Engineer: The target is cytochrome C from Planctomycetia, possibly one domain of it: MKRKWIALAASLTFGLGLCATAFSGSSDEESALGQIMEKVQKQKAVITKGVRNVASYKKSQSDVEKAAKEWVKLAKESKPHNEAAKAAKGQDDPVKKWDELIDVWVKESEKLAEIAAKADSTQKDAKDQLNTINKNCTECHQVFRIDADENF

The starting minibinder is: QLLRRLLRLLRRQLFLRQFQQDQQDDDRRNRRENGQTRQQDRQNRRDRQRDLQQMIDFMNWWQ

Predicted complex (target, then binder):
């Protein structure tokens, strides 16, 4: 039993290591927007936990504010990486639409940061604002189909 | 190409497991500190499930 487990763990480690070395060109596929979106995802986790209920909001309100401010920064950084908009078809002015959706993300994240900065704000106010921001995220993806075919 | 997709999938699964664990731990801490009814525990569990699905949907949009 123990020896079987040790052998399985060693095989997985060496196999993953070999695959990683064969993966030498991987940095070329991780786009700047993709790297920004990984950071957005991390902030989304902080905000989601912090606004889920009253107890969490009271504990984590300052973390929600900080994460929302980071979303503002990340949204502004995303704006020039509009390759999906330039490649989009079926939109009359896709770069304009891209810029509009990013600007909404900036403004609605600023509102969340302002809500979370107020000591007397409620969990419901912060949760409702997160829902508004999440709708904007969904709209941007639907318009531009940011998730590549490889996710499906 | 295939290796890069598998590594992204693995990172995705690890992130989702950490996200779910953090939410569960937060609910356990709140229960210890404040006490909870059975109805509140059920609602918190449903909220965690909804938040997990929303995170999955978000990751599908950009990954």
């Amino acid at each position: 039993m123990k020896r079987k487990w040790i052998a399985l763990a060693a095989s997985l480690t060496f196999g993953l290591g070999l695959c990683a070395t064969a993966f030498s060109g991987s940095s070329d596929e991780e786009s700047a927007l993709g790297q920004i979106m990984e950071k957005v995802q991390k902030q989304k986790a902080v905000i989601t936990k912090g606004v889920r209920n009253v107890a969490s909001y009271k504990k984590s309100q300052s973390d929600v504010e900080k994460a929302a401010k980071e979303w503002v920064k990340l949204a502004k950084e995303s704006k020039p990486h509009n390759e999906a908009a330039k490649a989009a078809k079926g939109q009359d002015d896709p770069v304009k639409k891209w810029d509009e959706l990013i600007d909404v993300w900036v403004k609605e994240s600023e509102k969340l940061a302002e809500i979370a900065a107020k000591a007397d704000s409620t969990q419901k106010d912060a949760k409702d604002q997160l829902n508004t921001i999440n709708k904007n995220c969904t709209e941007c993806h639907q318009v531009f189909r940011i998730d590549a075919d490889e996710n499906f | 190409q295939l290796l890069r997709r598998l590594l992204r999938l693995l990172r995705r699964q690890l992130f989702l497991r950490q996200f779910q664990q953090d939410q569960q731990d937060d609910d356990r801490r709140n229960r210890r500190e404040n006490g909870q009814t059975r109805q509140q525990d059920r609602q918190n569990r449903r909220d965690r499930q909804r938040d997990l699905q929303q995170m999955i949907d978000f990751m599908n949009w950009w990954q």

Where does it sit?

Analyst: Its two helices cover a largely helical face. Binder Phe15, Phe19, Met55 and Trp62 lie along the target from Gly34 to Thr48, with acidic Glu29 and Glu30 at one end and basic Lys49, Arg52 and Lys59 at the other. All structures and effects here are computed, not measured, and come from comparing predicted interfaces.

Engineer: What does the first trial, binder glutamine 1 to serine, do?

Analyst: Predicted affinity rises. Neither residue holds a steady target contact, and although binder Phe58 gains packing against target Val40, the cause is unclear. This becomes the template, the best design so far.

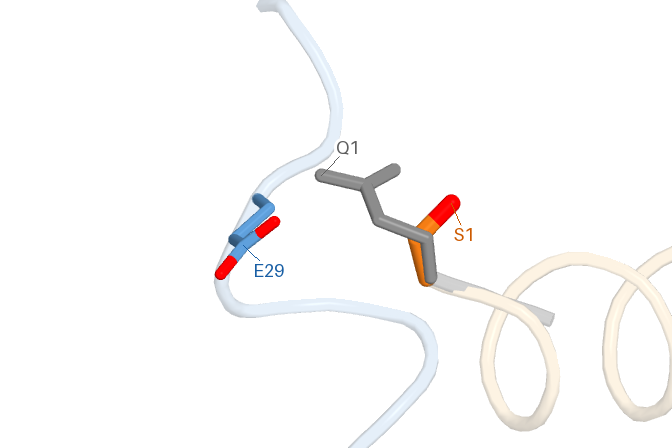
Glutamine 1 to serine near target Glu29, with the old side chain gray, the new one orange and target residues blue. Here and below, any dashes link polar atoms that lie close in one sampled model; the text counts only contacts that most of the models share.

Engineer: And aspartate 22 to phenylalanine?

Analyst: A large predicted loss. Asp22 only grazes target Lys49, yet with phenylalanine no reliable binding arrangement emerges. A bulky ring may fit poorly on this part of the first helix.

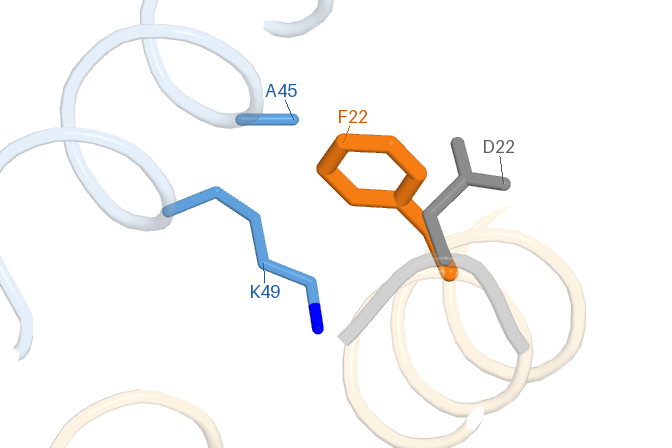
Aspartate 22 to phenylalanine, with target Ala45 and Lys49.

Engineer: What about phenylalanine 58 to glutamate, on the second helix?

Analyst: It comes out ahead in the prediction. The ring rests on target Val40, Gln41, Lys44 and Cys137; glutamate lies against Lys44 and His141 and forms a salt bridge with Lys44. That charge pairing plausibly outweighs the lost packing, though contacts also change elsewhere, with binder Arg5 and Arg8 reaching target Asp28. Glu58 joins the template.

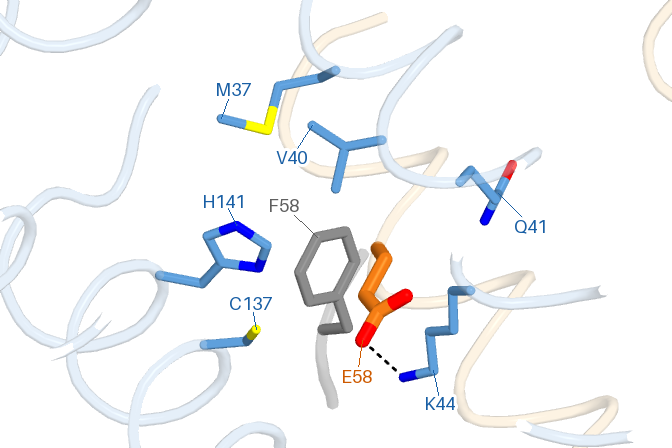
Phenylalanine 58 to glutamate, with target residues including Val40, Lys44 and His141.

Engineer: Arginine 5 to tyrosine?

Analyst: The prediction is essentially level. Arginine leans on target Asp28, while tyrosine just brushes Phe23, Ser27 and Asp28, so that packing seems dispensable. Arg5 stays.

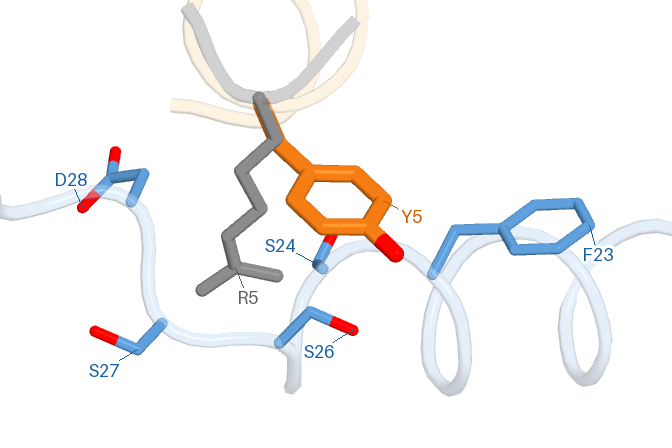
Arginine 5 to tyrosine, with target residues including Phe23, Ser27 and Asp28.

Engineer: How does arginine 48 to methionine fare?

Analyst: It scores far below the template. Methionine removes a positive charge close to target Arg52 and hardly reaches that residue, while binder Arg8 loses its packing on Asp28. Relieving repulsion should help, so the local contacts don't explain this.

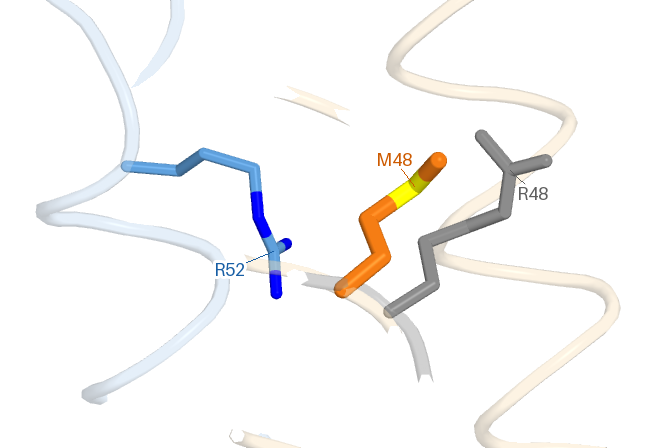
Arginine 48 to methionine, beside target Arg52.

Engineer: Serine 1 to isoleucine?

Analyst: Predicted affinity falls. In the current template, Ser1 makes a backbone hydrogen bond with target Asp28; isoleucine has no lasting contact. Binder Arg5 and Arg8 also let go of Asp28, which a new salt bridge from Arg4 apparently cannot offset.

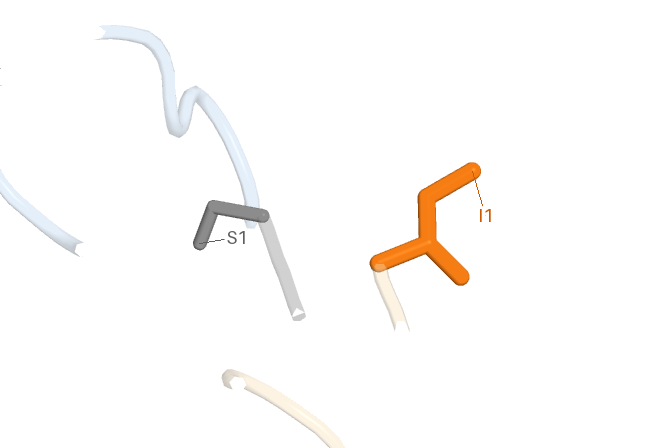
Serine 1 to isoleucine, with the old binder overlaid on the new pose and no target residue close enough to draw.

Engineer: What happens with arginine 8 to tyrosine?

Analyst: It comes out behind in the prediction. Arginine hydrogen-bonds to the backbone of target Asp28 and lies against Asp28 and Glu30. Tyrosine keeps only the Glu30 packing, and binder Arg5 slips off Asp28. A neutral ring may suit this acidic loop less well.

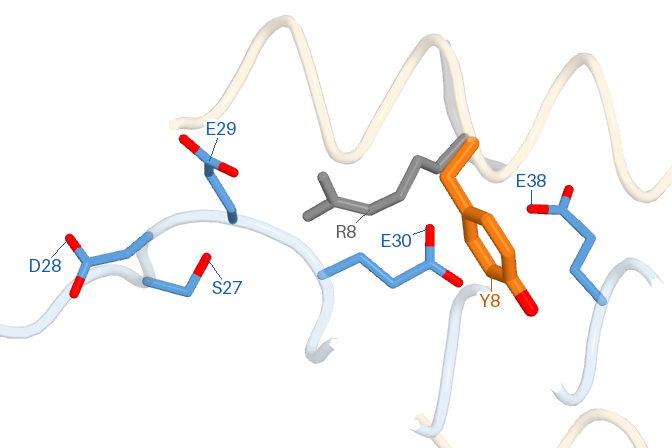
Arginine 8 to tyrosine, with target residues including Asp28 and Glu30.

Engineer: And arginine 48 to aspartate?

Analyst: It is predicted to destabilize the complex severely. Aspartate does form a salt bridge with target Arg52, as does binder Asp26, but the binder shifts, and Asn44 and Asp51 lose their bonds to Arg52. Since methionine also fares badly, Arg48 may help hold the surrounding arrangement together despite its charge.

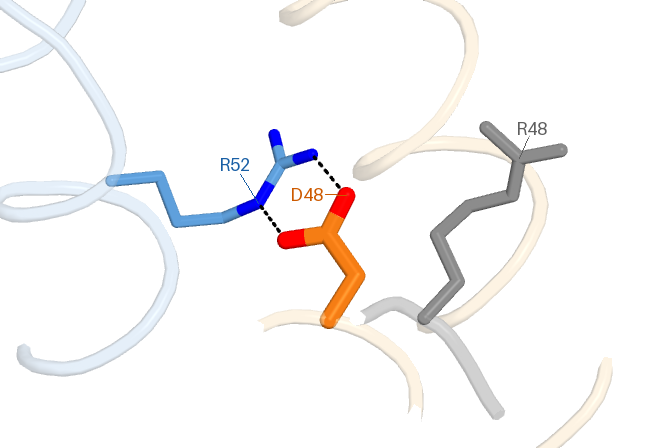
Arginine 48 to aspartate, beside target Arg52.

Engineer: Phenylalanine 19 to histidine?

Analyst: Predicted affinity falls sharply. Phenylalanine covers target Ala45 and Thr48, whereas histidine leaves the binder without a dependable placement. Their methyl groups probably favor a nonpolar ring over a smaller, polar one.

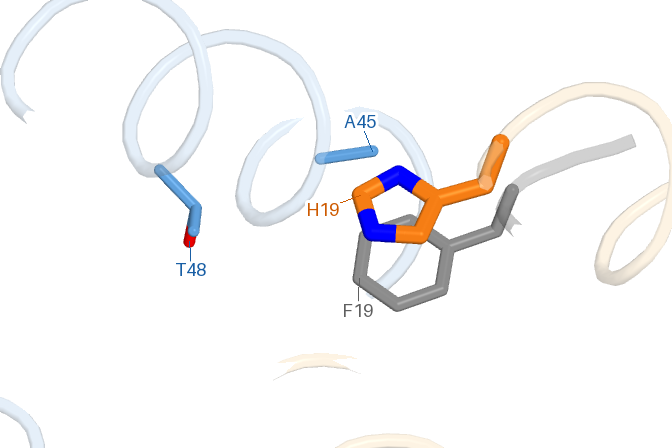
Phenylalanine 19 to histidine, with target Ala45 and Thr48.

Engineer: What about asparagine 44 to tyrosine?

Analyst: No real predicted change, so Asn44 stays. Both make a backbone hydrogen bond with target Arg52, which may be why the side chain matters little.

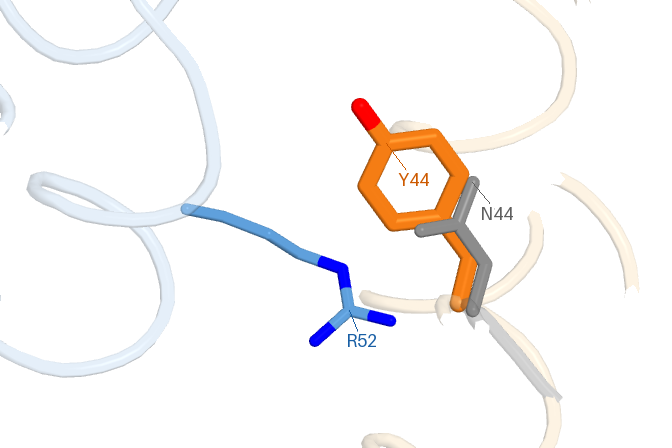
Asparagine 44 to tyrosine near target Arg52, with the old binder overlaid on the new pose.

Engineer: Arginine 11 to leucine?

Analyst: It scores about even with the template and isn't kept. Salt bridges to target Glu30 and Glu38 vanish, the binder shifts, and its Gln23 settles against Arg52. Those bridges may contribute little, or the rearrangement may compensate.

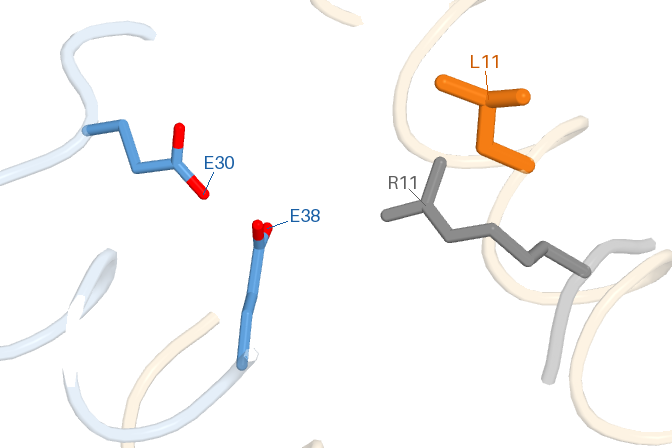
Arginine 11 to leucine, with target Glu30 and Glu38.

Engineer: And arginine 11 to lysine?

Analyst: Predicted affinity holds steady. Lysine keeps the bridge to target Glu38 and drops the one to Glu30. Together with leucine, that suggests a tolerant position. The template keeps arginine.

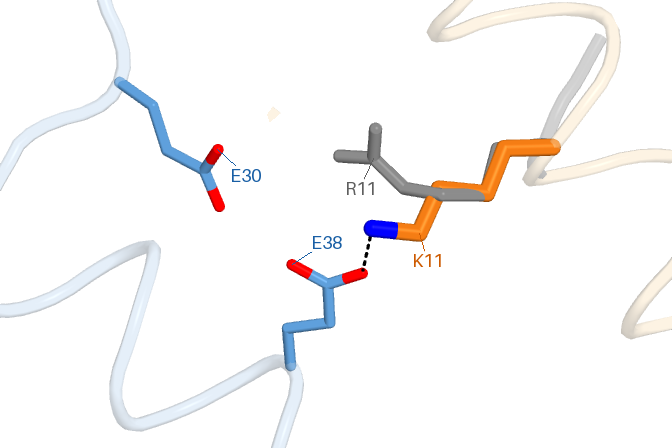
Arginine 11 to lysine, with target Glu30 and Glu38.

Engineer: How about arginine 8 to lysine?

Analyst: The two roughly tie in the prediction, and Arg8 remains. Lysine gives up the contacts with target Asp28 and Glu30 and merely skims Glu29. Given tyrosine's result, a flexible positive side chain near this loop seems more important than any particular bond.

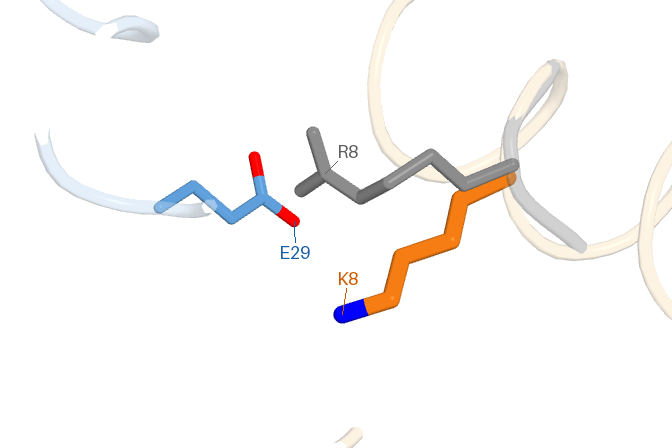
Arginine 8 to lysine near target Glu29, with the old binder overlaid on the new pose.

Engineer: Phenylalanine 15 to arginine?

Analyst: A heavy predicted loss. The ring nestles against target Gln41, Lys42 and Ala45; with arginine, the modelled complex becomes uncertain. The replacement likely sacrifices nonpolar packing while putting positive charge beside Lys42.

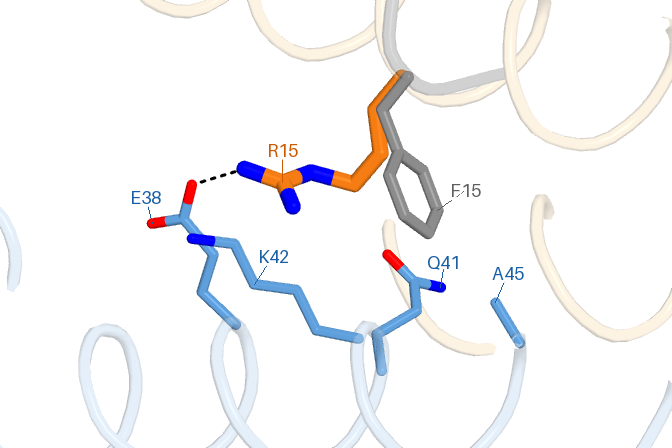
Phenylalanine 15 to arginine, with target Glu38, Gln41, Lys42 and Ala45.

Engineer: What does serine 1 to aspartate do?

Analyst: It scores below the template. Like isoleucine, aspartate loses the backbone hydrogen bond with target Asp28. A small, neutral residue may best let the binder's tip approach that loop.

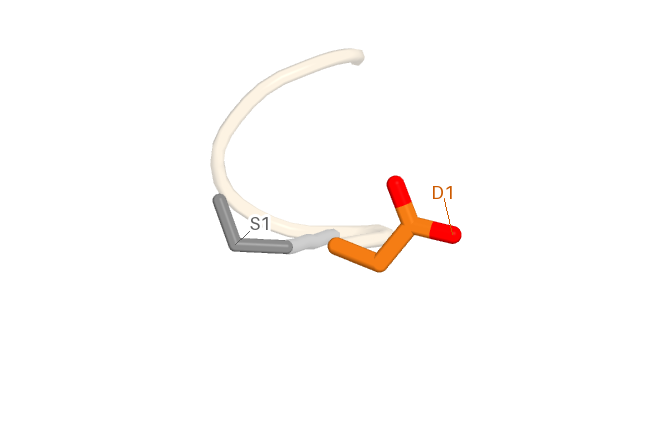
Serine 1 to aspartate, with the old binder overlaid on the new pose and no target residue close enough to draw.

Engineer: Aspartate 26 to alanine?

Analyst: A predicted gain. Aspartate hydrogen-bonds to target Asn53 and Ser56; alanine has just a backbone hydrogen bond with Asn53. Meanwhile binder Asp22 and Gln23 close onto Lys49, and Gln23 onto Arg52, so the smaller side chain may let the helix sit more snugly. Ala26 enters the template.

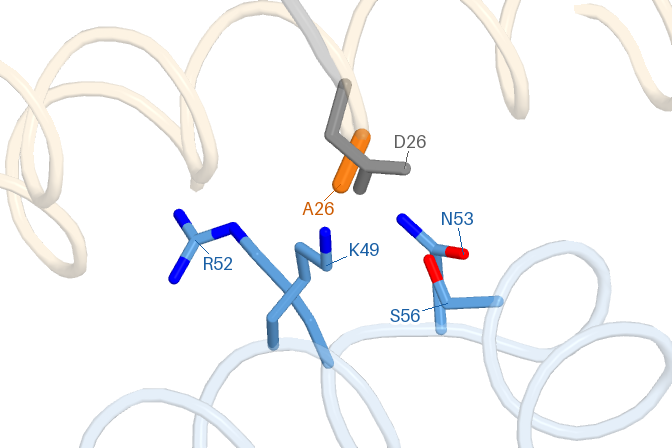
Aspartate 26 to alanine, with target Lys49, Arg52, Asn53 and Ser56.

Engineer: And arginine 29 to glutamine?

Analyst: Predicted affinity hardly moves, so Arg29 stays. Arginine lies against target Lys59 despite their like charges, while glutamine only grazes Ala55. Lost repulsion and lost packing may cancel.

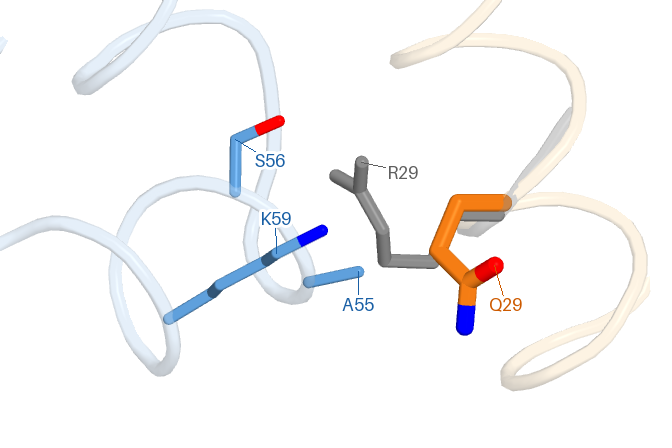
Arginine 29 to glutamine, with target Ala55, Ser56 and Lys59.

Engineer: Which design is best overall?

Analyst: The one carrying Ser1, Glu58 and Ala26, which scores far above the start and has a confidently predicted interface: SLLRRLLRLLRRQLFLRQFQQDQQDADRRNRRENGQTRQQDRQNRRDRQRDLQQMIDEMNWWQ

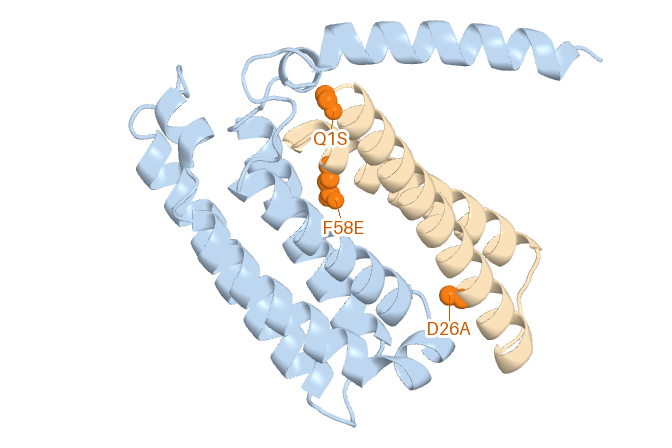
The final complex, with the target pale blue, the binder pale orange and side chains that differ from the start as orange spheres.

Engineer: So what does this target want from a binder?

Analyst: The predictions favor nonpolar rings at binder positions 15 and 19, over the target stretch from Gln41 to Thr48. Binder Met55, Met59, Trp61 and Trp62 add packing, and Asp27 and Asp51 pair with target Arg52, though no trial tests them.

Around that core, the predictions prefer glutamate at binder position 58 facing target Lys44, alanine at 26, serine at 1, a positive side chain at 8 and arginine at 48. Positions 5, 11, 29 and 44 tolerate the replacements tried. They argue against polar residues at 15 or 19, a bulky ring at 22, and assuming that every like-charge pair needs fixing or every new salt bridge helps.